# Designing a minibinder for copper resistance protein C

The target is copper resistance protein C from a Gammaproteobacteria bacterium.

Target sequence: MNLTKMIKACSCMLIFSSVMLVQAHTALKESTPGDGITIKVAPSHIDLVFNGPVRLIKLDLKAPDHEMPTSFQVQIDPTSNYRVETPNMHPGKFTVEWAAIGADGHTVTNAFSFTVDPNVTGD

Starting binder: YDVYRRFFEEFARDNDPDEDDYDFFIEIAEIIRDQNKKKNGKKSKRSDEEIARYALIILKDRRRSKSSS

Predicted starting complex, target first:
């Protein structure tokens, strides 16, 4: 009796767990500039590509000692692709901090960095 | 805060929100308000009412996800 009830309970848990895994998935798929890269030429824009439609509610571009303006404005309609215009960036390391609301309603907050170095001897 | 509370109270009449719903709504509204100030210079181009409306739409989406399982 007890073993049979335990088997039925486990079966229900497995089905329930599978549904949960499918629903908890919002991530930045790629960015331009990419995280951790060094580029010779300051970009004129930043692109964010998510793994599905999201509402991007925060995007801050930070230089080492100050925050830089961008063209970002919060839009209510979700999309998977965002492009923001950036100002002239002097050589240095820049950090993009962002926050997005995924299709599951959860807030995802993260950051990425890139470096502008005109003297990079890249391979 | 009076605008945001008023909008949330209107939402609450047709829904049954909990404390987590209110905290989420306020958190989202504050993020959007801060972005609106930063990106539009000294003066905000969006009113507190527009920001509250956006935050409610986001809250409604979150609540649908919670109830869909």
């Amino acid at each position: 009796m007890n073993l049979t009830k335990m088997i039925k309970a486990c079966s229900c848990m497995l089905i329930f767990s599978s549904v949960m895994l499918v629903q908890a998935h919002t991530a930045l798929k790629e960015s331009t500039p990419g995280d951790g890269i060094t580029i010779k030429v300051a970009p004129s824009h930043i692109d964010l590509v998510f793994n599905g439609p999201v509402r991007l509610i925060k995007l801050d571009l930070k230089a080492p000692d100050h925050e830089m303006p961008t063209s970002f404005q919060v839009q209510i309609d979700p999309t998977s692709n965002y492009r923001v215009e950036t100002p002239n960036m002097h050589p240095g390391k820049f950090t993009v901090e962002w926050a997005a609301i995924g299709a599951d309603g959860h807030t995802v907050t993260n950051a990425f960095s890139f470096t502008v170095d005109p003297n990079v001897t890249g391979d | 805060y009076d605008v945001y509370r008023r909008f949330f109270e209107e939402f609450a009449r047709d829904n049954d929100p909990d404390e987590d719903d209110y905290d989420f709504f306020i958190e989202i509204a504050e993020i959007i308000r801060d972005q609106n100030k930063k990106k539009n210079g000294k003066k905000s181009k969006r009113s507190d009412e527009e920001i509250a409306r956006y935050a409610l739409i986001i809250l409604k989406d979150r609540r649908r996800s919670k109830s869909s399982s």

All structures and binding changes here are computed by a model, not observed in experiments.

## 1. What do the binder substitutions I57V and R62M do?

Prediction: The candidate ranks worse than the baseline, the best design so far, which here is the starting binder.

Both positions lie in helix 3. Binder I57 rests against target I76, which the shorter valine only grazes, while M62 keeps arginine's contact with target G105. Binder I32 also loses touch with target I57. Looser packing may contribute, but neither substitution is tested alone.

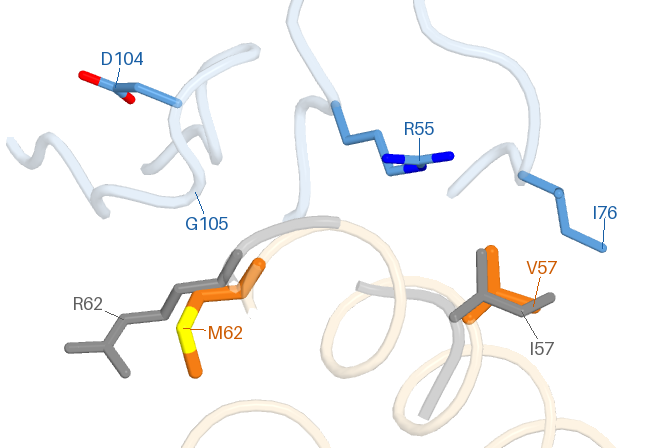
R62M and I57V near target R55, I76, D104 and G105, with old side chains gray, new ones orange and target residues blue. In every panel, a dashed line is a polar contact in that particular model; the text counts only contacts that most of the models share.

## 2. How does the binder fare with K39E, Y54H and I58M?

Prediction: It is a poorer predicted binder.

In helix 3, H54 keeps tyrosine's contact with target I76, and M58 adds target I57 to its existing partners, R55 and I101. Loop residue 39 goes from brushing target T70 and F72 to lying against Q73. Binder K38 now sits near target K58, so repulsion between like charges may offset the added packing.

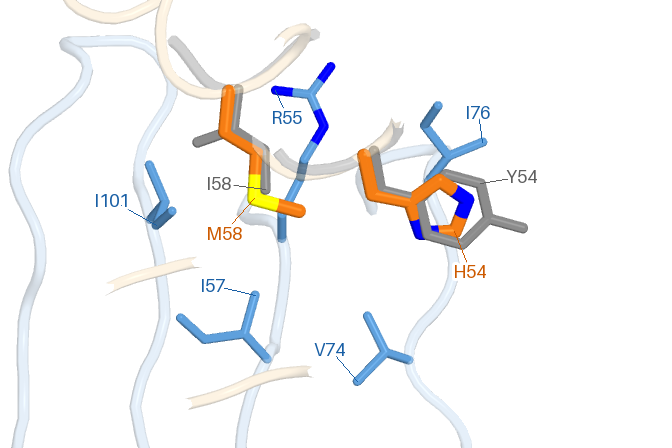
I58M and Y54H beside target R55, I57, V74, I76 and I101.

## 3. What happens with I31A, I32A and S65A?

Prediction: These substitutions are predicted to impair binding.

In helix 2, both isoleucines cover target I57, and binder I32 also reaches target V74. The alanines scarcely reach this greasy patch, a plausible cost. In helix 3, A65 stays against target D104 but lacks the hydroxyl that hydrogen-bonds to its backbone.

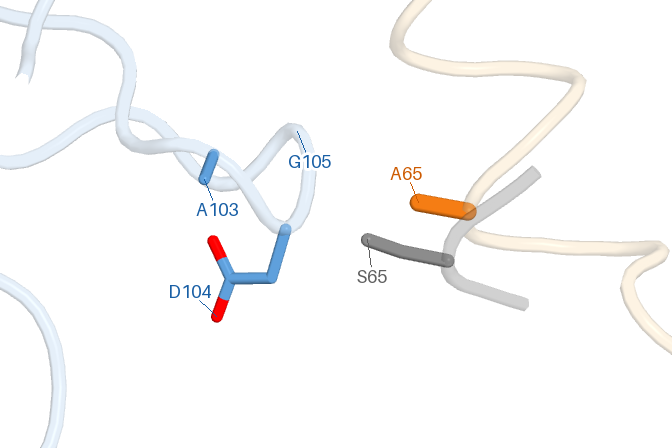
S65A beside target A103, D104 and G105.

## 4. How do F24Q and Q35Y affect the binder?

Prediction: The candidate is far less likely to bind, by the model, which cannot place it reliably.

Both sites are in helix 2. Baseline F24 only skims target I101, G105 and T107. Q35 lies against target K58 and F72 and hydrogen-bonds to D60 and the L59 backbone. A bulky tyrosine probably cannot reproduce those bonds, though F24Q may also matter.

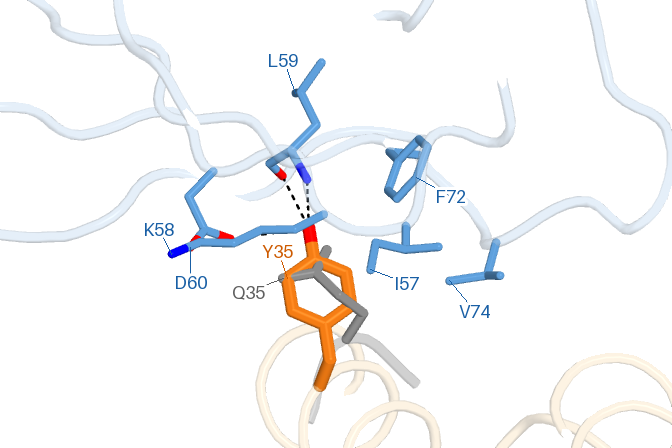
Q35Y among target I57, K58, L59, D60 and F72.

## 5. What follows from I32V with S65A?

Prediction: The ranking is essentially unchanged, and the baseline stays.

V32 keeps target V74 but lets go of target I57, and A65 again loses the hydrogen bond to target D104. Elsewhere, binder Y54 gains packing and a hydrogen bond to the backbone at target Q75, while binder I57 leaves target I76. This tolerance suggests that candidate 3 suffers mainly from its helix 2 alanines.

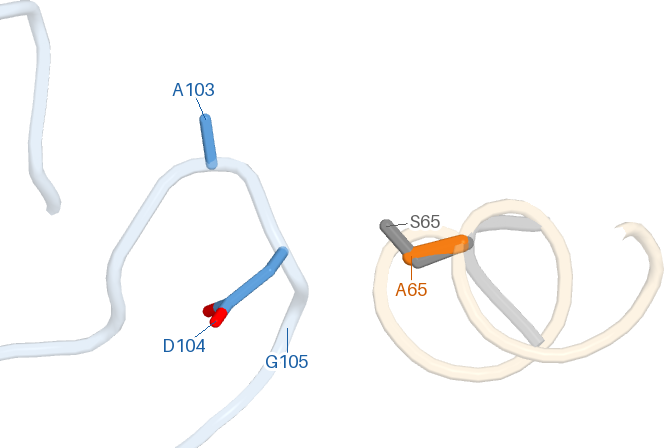
S65A next to target A103, D104 and G105.

## 6. What do R46E, I57V and I58M do together?

Prediction: Modelled binding stays about the same, so none is carried forward.

Loop residue R46 hydrogen-bonds to the backbone of target V74, whereas glutamate finds no lasting partner. V57 holds on to target I76 this time, and M58 again adds target I57. Either the lost bond matters little or the extra packing compensates.

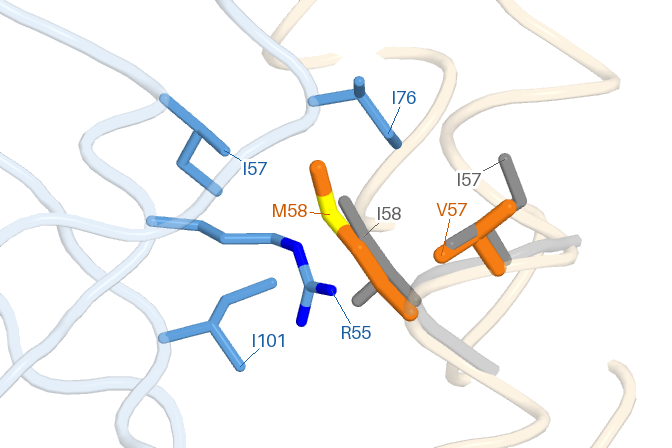
I58M and I57V near target R55, I57, I76 and I101.

## 7. How does the binder respond to I32Y and S65M?

Prediction: It is predicted to bind more weakly.

Despite its size, Y32 keeps only target V74 and loses target I57. M65 gives up serine's contacts with target D104 and just brushes A103. Candidate 5 tolerates similar losses, so the larger side chains may fit poorly, though the contacts do not show how.

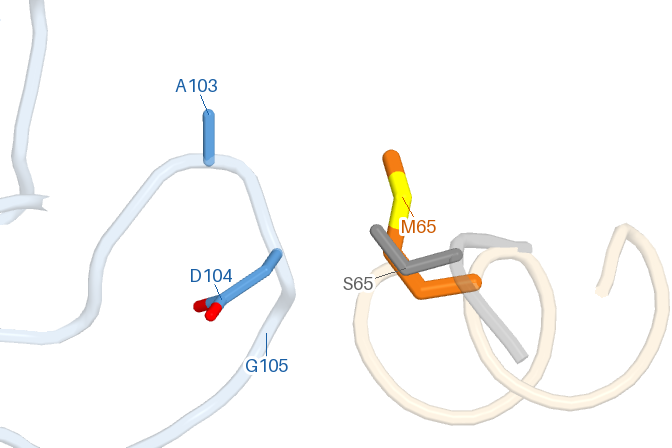
S65M beside target A103, D104 and G105.

## 8. What is the effect of F24L, Y54T and R62H?

Prediction: The candidate ranks far worse, with no dependable position on the target.

In the baseline, F24 lightly touches the area around target I101, Y54 leans on target I76, and R62 lies against target G105. All three replacements are shorter and may not reach these partners, but their effects cannot be separated.

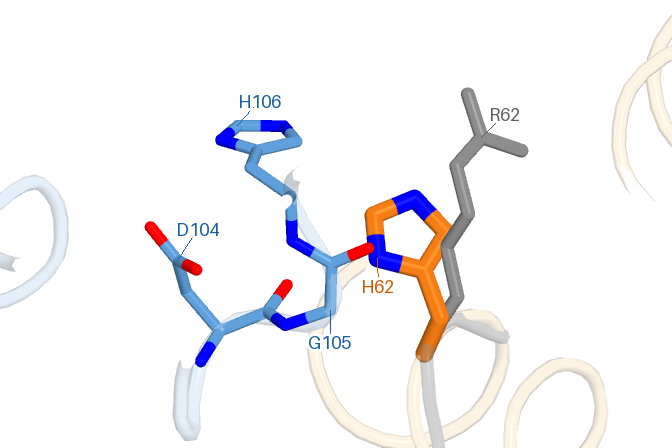
R62H, laid onto the baseline's pose, near target D104, G105 and H106.

## 9. What happens with Q35I and S65N?

Prediction: The pair is predicted to impair binding severely, and the modelled complex is uncertain.

Isoleucine has no polar side-chain atoms to replace Q35's hydrogen bonds to target L59 and D60. Asparagine changes the serine that bonds to target D104, but candidate 5 manages without that bond. Together with candidate 4, this points toward Q35 as the more important residue.

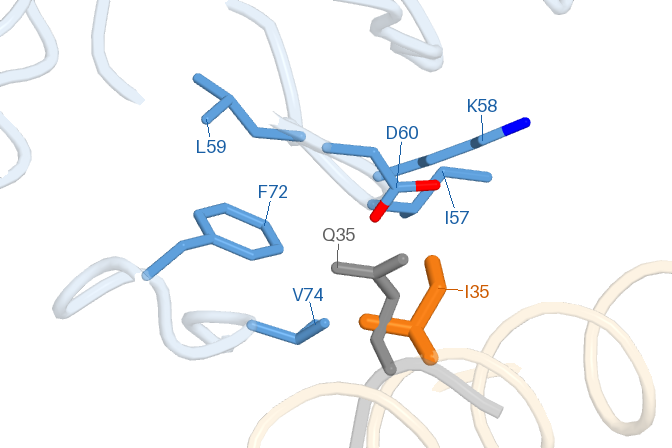
Q35I among target I57, K58, L59, D60 and F72.

## 10. How do K42P and R46K affect the binder?

Prediction: The candidate ranks about level with the baseline, which is kept.

Neither lysine nor proline at loop position 42 makes steady contact with the target. K46 preserves the positive charge but only grazes target V74, losing the hydrogen bond to its backbone. As in candidate 6, that bond appears dispensable.

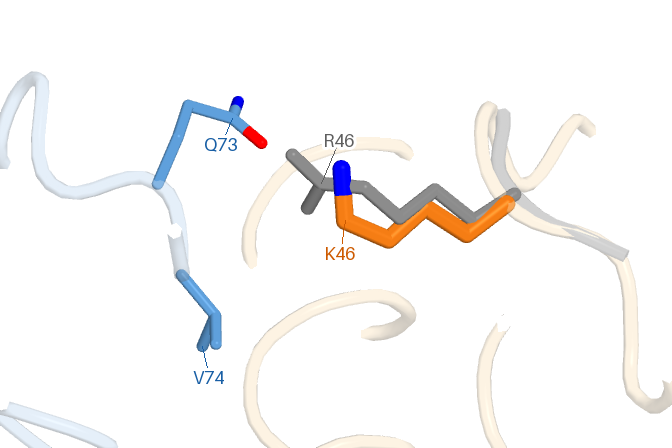
R46K beside target Q73 and V74.

## 11. What comes of I32W, R46L and R62T?

Prediction: The result is a poorer predicted binder.

W32 keeps target I57 and V74 and adds a hydrogen bond to the I57 backbone. Binder F24 settles against target I101, binder I31 against target K58, and T62 retains target G105. However, L46 loses the bond to target V74, and binder S65 leaves target D104. The contacts do not clearly explain the outcome, but new ones evidently do not guarantee a better ranking.

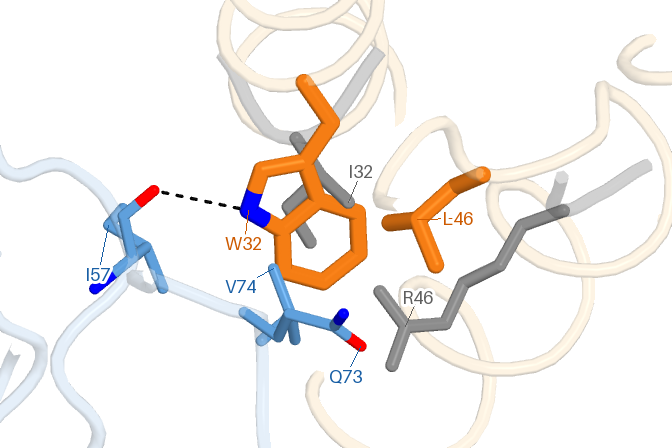
I32W and R46L near target I57, Q73 and V74.

## 12. How does the binder fare with N40S, D61G and R62L?

Prediction: By the model, it is much less likely to bind, and its placement is unreliable.

Baseline N40, in the loop, has no steady target partner, while R62 contacts target G105. D61 forms a salt bridge with target R55. Glycine removes that charge pairing and tends to destabilize helices, making D61G a plausible but unproven cause.

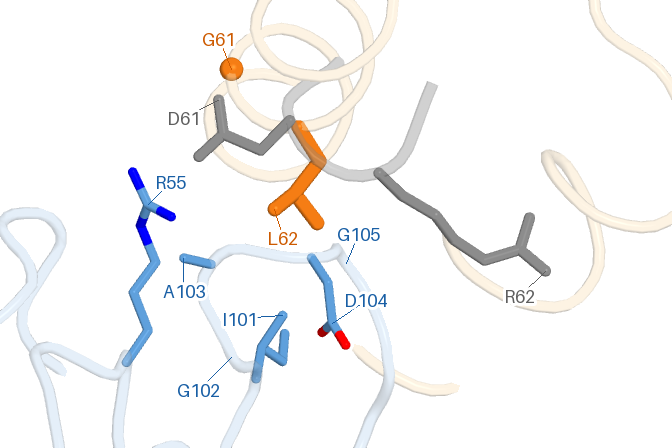
R62L and D61G near target R55, I101, A103, D104 and G105.

## 13. What do D23R, Y54M and I58F do?

Prediction: The candidate is predicted to bind more tightly and becomes the baseline.

M54 keeps target I76 and adds V74. F58 keeps target R55 and I101 and extends to V74 and I76. Position 23, in helix 2, has no steady target contact before or after. Fuller coverage of the hydrophobic patch may explain the gain, even though binder I32 loses target I57 and binder S65 loses its bond to target D104. No single substitution can take the credit.

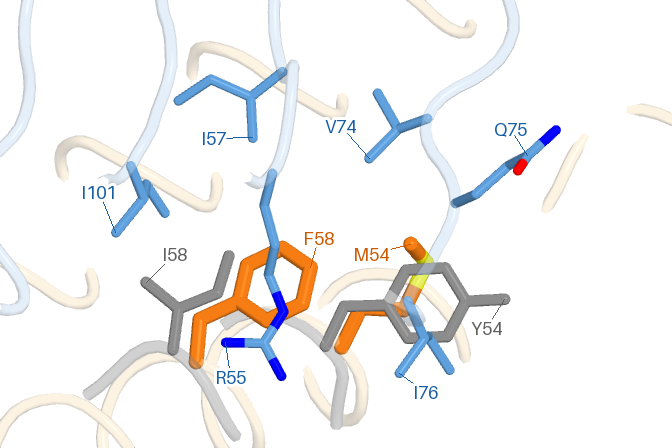
I58F and Y54M among target R55, I57, V74, I76 and I101.

## 14. What follows from F24M, I32V and F58D?

Prediction: The candidate ranks far worse than the new baseline, and the model finds no convincing way to dock it.

Baseline F24 skims the target near I101, and I32 contacts target V74, as valine also does in candidate 5. F58D replaces a well-packed ring with a negative charge beside target V74, I76 and I101. Burying that charge is the likeliest problem, even with target R55 nearby.

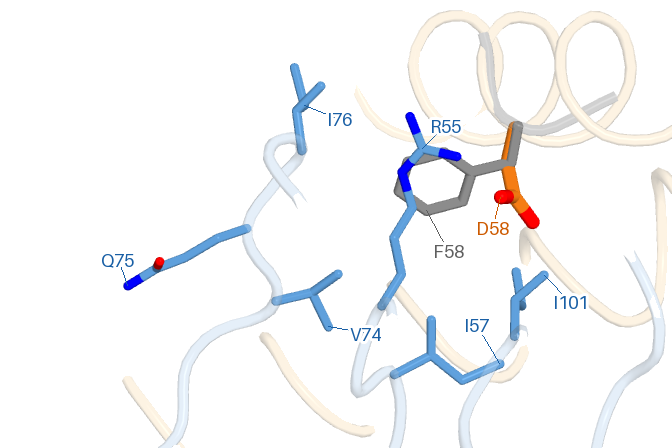
F58D, laid onto the baseline's pose, among target R55, V74, I76 and I101.

## 15. What is the effect of Y1Q and I32V?

Prediction: This is a better predicted binder, and both substitutions join the baseline.

Position 1, at the binder's N-terminus, makes no lasting target contact as either residue. V32 meets target V74 just as isoleucine does. The contacts therefore leave the gain unexplained, and either substitution could be responsible.

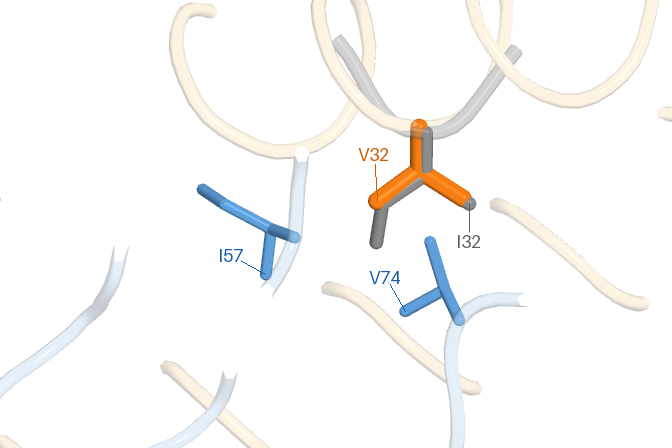
I32V beside target I57 and V74.

## 16. How do V32F and K39H affect the binder?

Prediction: The candidate is predicted to bind far more weakly, with no trustworthy bound arrangement.

In this baseline, V32 sits against target V74, and loop residue K39 hydrogen-bonds to the backbone of target F72. Histidine may be too short to keep that bond. Phenylalanine may crowd the interface, consistent with the poorer rankings of candidates carrying Y32 or W32.

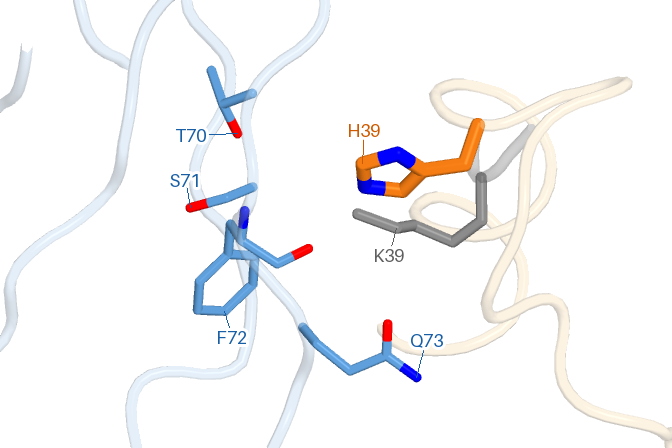
K39H, laid onto the baseline's pose, near target T70, S71, F72 and Q73.

## The best design and what this target wants

Candidate 15 is the best overall, carrying Y1Q, D23R, I32V, Y54M and I58F. It ranks far better than the start, and the model is confident in its interface.

Final binder: QDVYRRFFEEFARDNDPDEDDYRFFIEIAEIVRDQNKKKNGKKSKRSDEEIARMALIFLKDRRRSKSSS

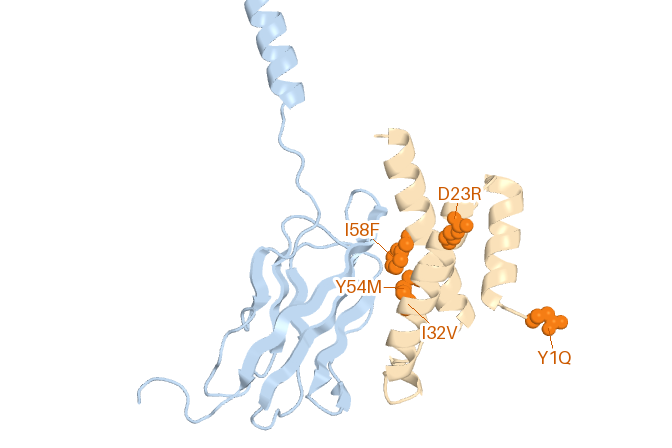
The final complex, with the target pale blue, the binder pale orange and the changed side chains as orange spheres.

The predictions favor hydrophobic coverage of target I57, V74, I76 and I101. Binder helix 2 supplies F24, I28, I31 and a medium-sized aliphatic residue at 32, either valine or isoleucine. Helix 3 supplies I57 and does best with flexible M54 and aromatic F58 together.

Around that core, the predictions favor matched polar partners. Binder Q35 hydrogen-bonds to target L59 and D60, binder K38 pairs with target D60 and E67, and binder D61 pairs with target R55. The long, basic binder residues K39 and R62 reach the backbones of target F72 and G105. The hydrogen bonds from binder R46 and S65 appear less important.

The predictions argue against alanines at binder positions 31 and 32 together, aromatics at 32, a negative charge at 58, and replacing Q35, D61 or R62. Because every candidate combines substitutions, these preferences remain inferences.